Scientist: The target is dynactin subunit 5 from Bacillariaceae. The site spans a helix, neighbouring strands and loops, and faces two helices of a 93-residue minibinder.

Target: MADSNDNKNDDNNDDDTDDDTYIKTTTHNYVSRRAIIDGAKQVEIRGRSIIHEKVKVRGDLSIIKIGRYVEIGSSTLLEPSYNPYNQDNDNNNNNNNKKYIPMIIGSHTHIGKECTIQAAAIGSMVWIGDNVKIGKRCIIKDNCIIESNIVLGNDTVIPPFTLLSSSNNSSNSSTRSSSNNNNNTYEELPPSVAVTTQEVSLDRYSEFKQEQRNKQ

Starting binder: SDKEVELEFLLRLLLQVLVDMSDSPAIDHLIKILKELILDKAKSAGIDEEEIKEIEEVIDKGTEIKKNEKDPEKIEKLFKELRERRKRRRRRR

Co-folded model of the target and the binder:
Amino acid sequence: MADSNDNKNDDNNDDDTDDDTYIKTTTHNYVSRRAIIDGAKQVEIRGRSIIHEKVKVRGDLSIIKIGRYVEIGSSTLLEPSYNPYNQDNDNNNNNNNKKYIPMIIGSHTHIGKECTIQAAAIGSMVWIGDNVKIGKRCIIKDNCIIESNIVLGNDTVIPPFTLLSSSNNSSNSSTRSSSNNNNNTYEELPPSVAVTTQEVSLDRYSEFKQEQRNKQ
Amino acid sequence: SDKEVELEFLLRLLLQVLVDMSDSPAIDHLIKILKELILDKAKSAGIDEEEIKEIEEVIDKGTEIKKNEKDPEKIEKLFKELRERRKRRRRRR
Repeated sequence: MADSNDNKNDDNNDDDTDDDTYIKTTTHNYVSRRAIIDGAKQVEIRGRSIIHEKVKVRGDLSIIKIGRYVEIGSSTLLEPSYNPYNQDNDNNNNNNNKKYIPMIIGSHTHIGKECTIQAAAIGSMVWIGDNVKIGKRCIIKDNCIIESNIVLGNDTVIPPFTLLSSSNNSSNSSTRSSSNNNNNTYEELPPSVAVTTQEVSLDRYSEFKQEQRNKQ
Repeated sequence: SDKEVELEFLLRLLLQVLVDMSDSPAIDHLIKILKELILDKAKSAGIDEEEIKEIEEVIDKGTEIKKNEKDPEKIEKLFKELRERRKRRRRRR
């Protein structure tokens, strides 16, 4: 149903100071009114998930399924990827030749701010930091942690219980090493850490819900 | 502010690794990596030098307890006290 708050959008002052700006869905998701959800009929959010402002969800390209207790930070792009071996080579109409692959995001998964996500799958209990770029057709298995500012190339599969961090950006020699993304480090996580991401996701939803209630 | 969300997550993650009874060179390396990530994230979040030093001291003490005493409840108490002190600082800001 249309909301009488449309006048706020006409003020040209669209900052977060007016932030009673979330829609609560019937399955208890919170979706920012400033999020852009294209092709909403193809976007499924299972419940108790949070979609922050300026997130763009490209459900117009393919089906996007998002689990429970997922949080997607501000300005993040969810964009399904396509199979590059498309057999139709009509150069006059390139978008018509692409077959986009569904995007699946598991439950209890955190995606930070300003990410570009072109993965085919992101598992459950995954923590992705801010300003992360996940390339086309990547598969991130369950219980992975991806540090902020990581760039992951196309067609990469990350096994479960992996910590992905950047040793190049750490500057071991006290000198910044620029431009060598092949130096991402992979560390194995002990299985007991699975509970941490789950607990954090539950806590973040509970705190967010209380914050929304306090504004009313 | 959400600038400390990843920092709090990393601190809870490190606590879980420290209380895990596993003890190996791979776990020792993981602890070192997480310590570096936490301190780097604290600096980028704008946390002052005194609080960063406190975080580093808690991490080092928790690591020592894991190595020498193997007392996970003591480590949990140490990190809980840090979390409470950090909550009080956030309220005063």

Colleague: All structures and binding effects here are computed predictions, not laboratory measurements. Each variant is compared with the reference, the best design so far.

Scientist: Does the Phe9Leu, Arg12Tyr variant hold the target more tightly?

Colleague: Seemingly not; its predicted grip loosens greatly. On the binder's first helix, Phe9 nestles among target Trp127, Ile145, Thr197 and Val200, while Arg12 forms salt bridges with target Glu199 and Asp203. Leucine may underfill that patch and tyrosine lacks the charge, but the variant cannot be placed reliably.

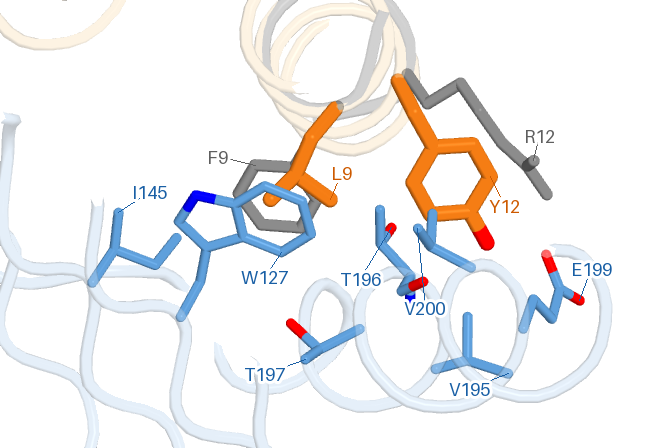
Phe9Leu and Arg12Tyr overlaid on the reference pose near target Trp127 and Glu199, with old side chains gray, new ones orange and target residues blue. Only one of the repeated predictions is pictured each time, with dashes for its possible hydrogen bonds; the text counts only contacts that most of the models share.

Scientist: After Asp20Glu and Leu30Arg, is binding more or less avid?

Colleague: Far less, by prediction. Binder position 20 loses its hydrogen bond to target Ser192. On the second helix, Arg30 trades leucine's packing against target Leu189 for a salt bridge with Glu188, and the pose shifts. The new charge pair apparently cannot offset the losses.

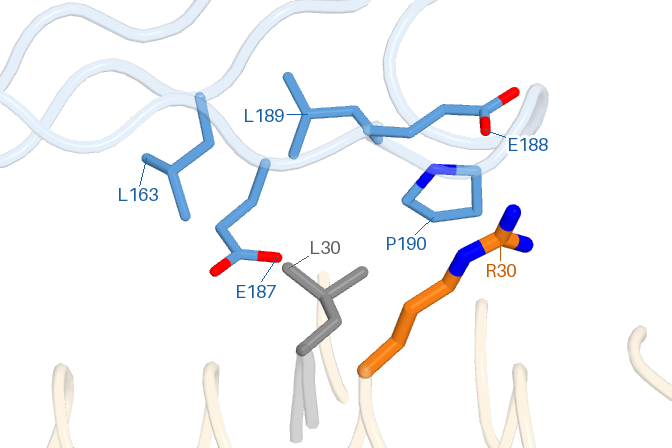
Leu30Arg beside target Glu188, Leu189 and Pro190.

Scientist: Is the Glu6Arg, Leu30Arg version a better binder than the reference?

Colleague: No, it's predicted to be much poorer. Binder Glu6 hydrogen-bonds to target Ser148 but lies near the like-charged Asp130. Arginine could relieve that repulsion, yet no dependable pose emerges to show what either substitution does.

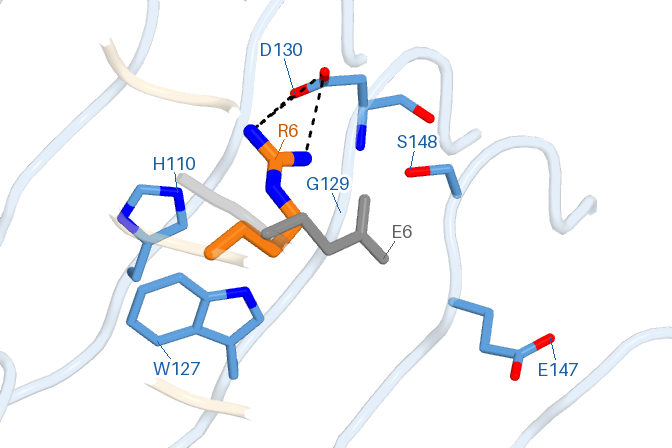
Glu6Arg near target Asp130 and Ser148.

Scientist: Up, down or flat: how do Arg12Leu and Val17Asp affect binding?

Colleague: Flat, as modelled. The binder sits differently, and position 12 loses its salt bridges. Asp17 keeps valine's contact with target Pro190 and adds a hydrogen bond to Ser192, possibly compensating.

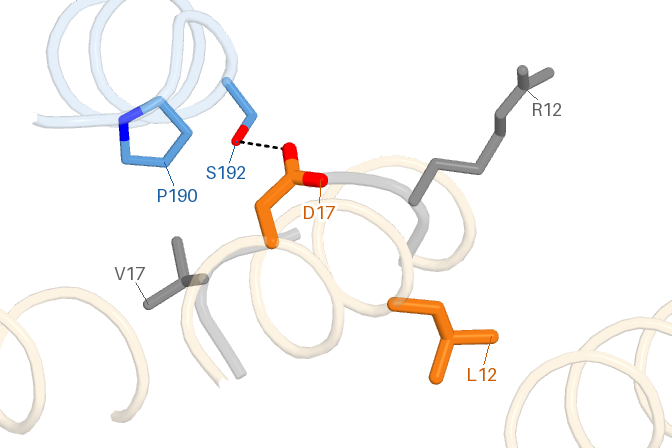
Arg12Leu and Val17Asp with target Pro190 and Ser192, the old binder overlaid on the new pose.

Scientist: Your call on Met21Glu with Lys32Glu: keep, cut or indifferent?

Colleague: Keep; predicted binding improves, making this the reference. In a binder loop, Met21 has no lasting contact, whereas Glu21 rests against target Pro190 and hydrogen-bonds to Ser192's backbone and side chain. A carboxylate suits the exposed amides at a helix's start. That may explain the gain, though position 32, without stable contact before or after, could contribute.

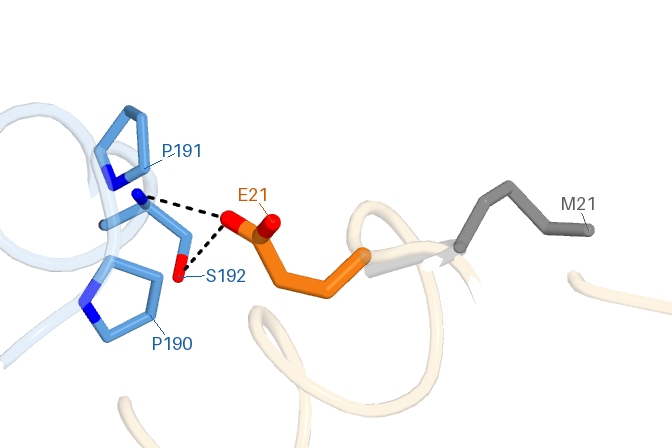
Met21Glu beside target Pro190, Pro191 and Ser192.

Scientist: Does adding Ile33Arg and Leu37Met tighten the hold?

Colleague: Yes, according to the prediction, and both carry forward. On the second helix, Ile33 simply leans on target Glu187; Arg33 forms a salt bridge with it and hydrogen-bonds to Ser165 and the Ser166 backbone, a plausible match for these polar strand residues. Met37 retains leucine's contact with target Leu163 and also reaches Glu147. Their separate contributions are unknown.

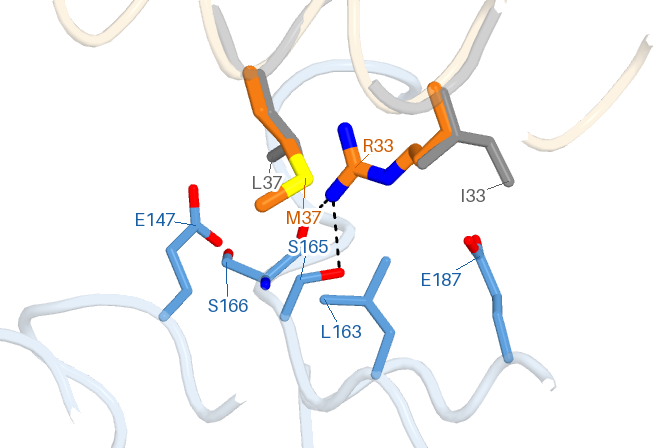
Ile33Arg and Leu37Met with target Glu147, Leu163, Ser165, Ser166 and Glu187.

Scientist: With Arg12Ala and Asp20Lys, does it bind more or less avidly?

Colleague: Apparently neither; computed binding looks unchanged, so the reference stays. Ala12 gives up both salt bridges, and position 20 only grazes the target either way. A new salt bridge from binder Asp2 to target Lys113 may make up the difference.

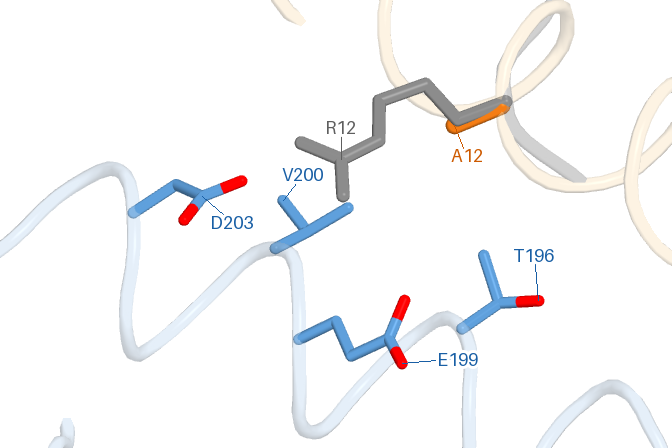
Arg12Ala near target Glu199, Val200 and Asp203.

Scientist: Does the Arg12Val, Val17Asn variant beat the reference?

Colleague: No, it's expected to bind far more poorly. Val12 touches target Thr196 instead of forming salt bridges, while position 17 stays marginal. Other variants tolerate losing those bridges, so the cause may include binder Gln16 slipping off target Ser192 and Val195.

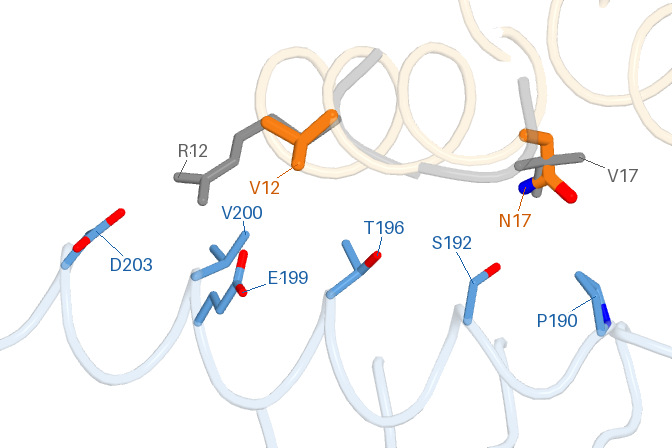
Arg12Val and Val17Asn with target Pro190, Ser192, Thr196 and Glu199.

Scientist: Up, down or flat for Val5Ala with Arg33Tyr?

Colleague: Sharply down in the prediction, with no trustworthy pose. Alanine would offer less surface than binder Val5 to target Trp127 and Arg204, and tyrosine cannot reproduce Arg33's salt bridge. Either could matter.

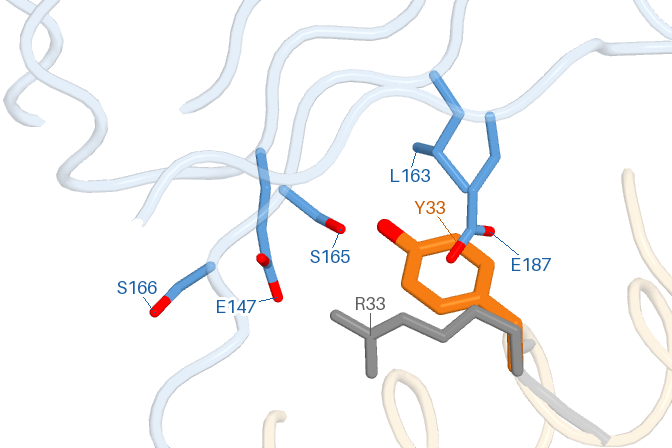
Arg33Tyr overlaid on the reference pose near target Ser165 and Glu187.

Scientist: Keep, cut or indifferent on Glu6Lys with Leu13Phe?

Colleague: Cut; modelled binding worsens greatly. Lys6 exchanges hydrogen bonds to target Ser148 for a salt bridge with Asp130. Phe13 adds target Ile145 and Leu189 to leucine's contacts, but binder Gln16 and Glu21 lose packing. Perhaps the bulkier ring displaces its neighbours.

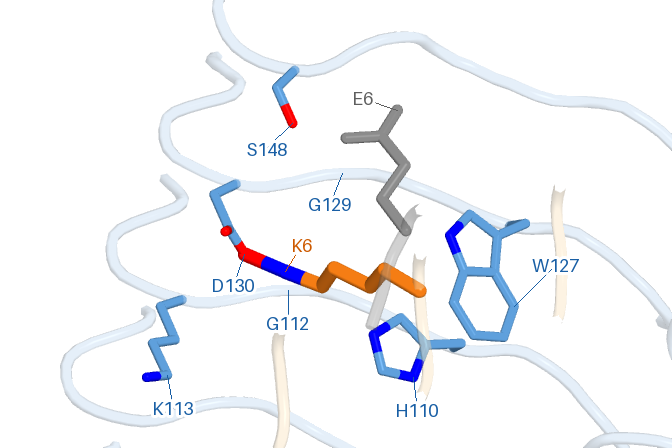
Glu6Lys among target Trp127, Asp130 and Ser148.

Scientist: Does the Asp2Gln, Phe9Trp variant grip more tightly?

Colleague: Seemingly not; its computed grip is much looser. Binder position 2 moves from skimming target Lys113 to hydrogen-bonding with His52. Trp9 stays on phenylalanine's patch but loses target Thr196 and Thr197, and binder Glu6 lets go of target Ser148. The larger ring may fit less well.

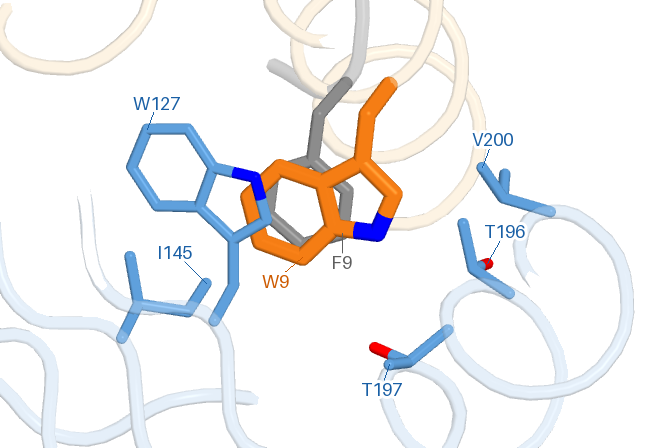
Phe9Trp among target Trp127, Ile145, Thr196, Thr197 and Val200.

Scientist: More avid or less after Phe9Arg and Gln16Met?

Colleague: Much less, the prediction suggests. The binder docks differently: position 9 leaves its hydrophobic patch for target Pro190, and position 16 leaves target Ser192 and Val195 for Leu163. Burying a charge in phenylalanine's place would probably be costly.

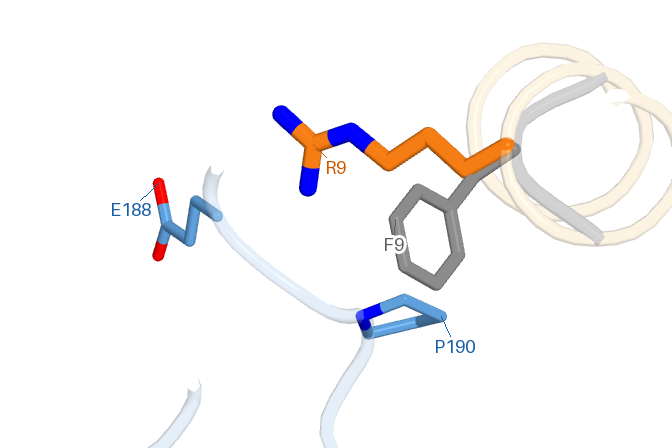
Phe9Arg with target Glu188 and Pro190, the old binder overlaid on the new pose.

Scientist: Is Phe9Leu with Arg12Asn better than the reference?

Colleague: No, it's a far poorer binder as modelled, and its placement is uncertain. Both the aromatic ring and the bridging charge are gone. Since Arg12 is sometimes dispensable, I suspect the ring, though no variant isolates it.

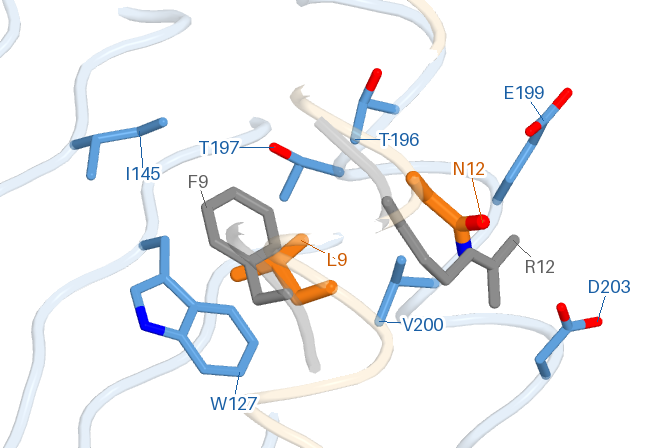
Phe9Leu and Arg12Asn with target Trp127, Ile145, Glu199 and Asp203.

Scientist: Do Glu21Leu and Arg33Tyr send binding up, down or leave it flat?

Colleague: Far down, by prediction. In a different pose, Leu21 meets target Lys99 and Ile101, and Tyr33 hydrogen-bonds to target Asp142. Losing the polar links to target Ser192 and Glu187 plausibly unseats the binder.

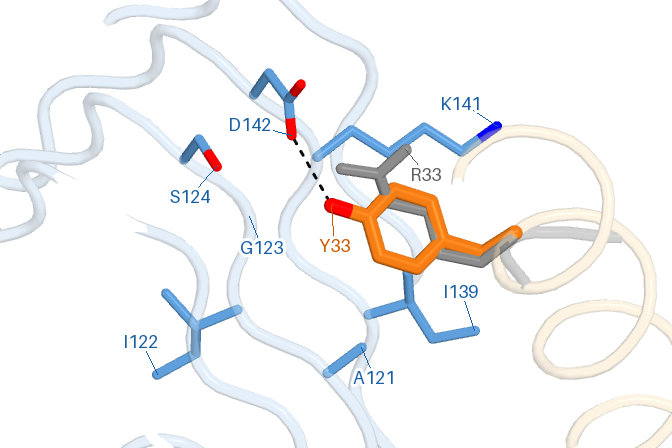
Arg33Tyr with target Ile139, Lys141 and Asp142, the old binder overlaid on the new pose.

Scientist: And Phe9Trp with Glu21Pro: keep, cut or indifferent?

Colleague: Cut; expected binding falls steeply. Tryptophan may crowd Phe9's patch, and proline cannot make Glu21's hydrogen bonds to target Ser192, but without a credible pose this remains conjecture.

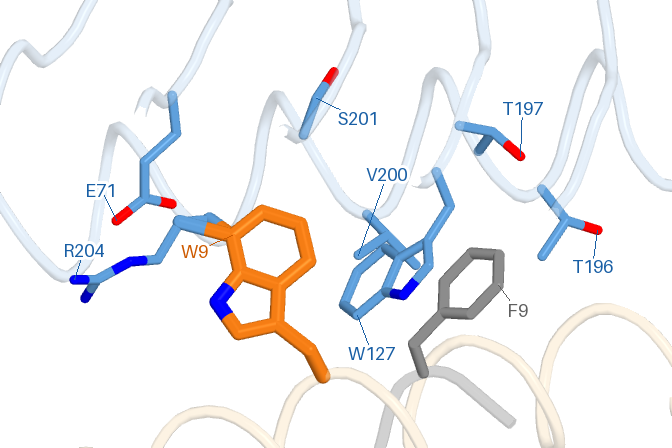
Phe9Trp near target Trp127, Thr197 and Val200.

Scientist: Which design is best overall?

Colleague: The one carrying Met21Glu, Lys32Glu, Ile33Arg and Leu37Met. It is predicted to bind better than the start, with a confidently modelled interface.

Final binder: SDKEVELEFLLRLLLQVLVDESDSPAIDHLIERLKEMILDKAKSAGIDEEEIKEIEEVIDKGTEIKKNEKDPEKIEKLFKELRERRKRRRRRR

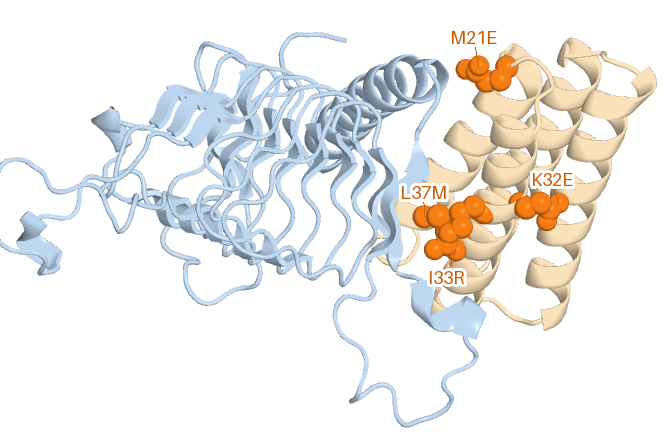
The final complex, with the target pale blue, the binder pale orange and the substituted side chains as orange spheres.

Scientist: So what does this target want from a binder?

Colleague: The predictions favor a hydrophobic centre with polar anchors. Binder Phe9 covers the patch around target Trp127 and Ile145, flanked by the binder's aliphatic Val5 and Leu13, while Ile27, Leu30 and Met37 supply second-helix packing. Around these, they favor glutamates at 6 and 21 for target Ser148 and Ser192, glutamine at 16, and arginine at 33 for target Glu187.

Position 12 can lose its charge in some combinations. Although substitutions always come paired, the predictions discourage replacing Phe9, positive charges at 6 or 30, tyrosine at 33, and leucine or proline at 21. An extra salt bridge is no guarantee when existing packing or hydrogen bonds are given up for it.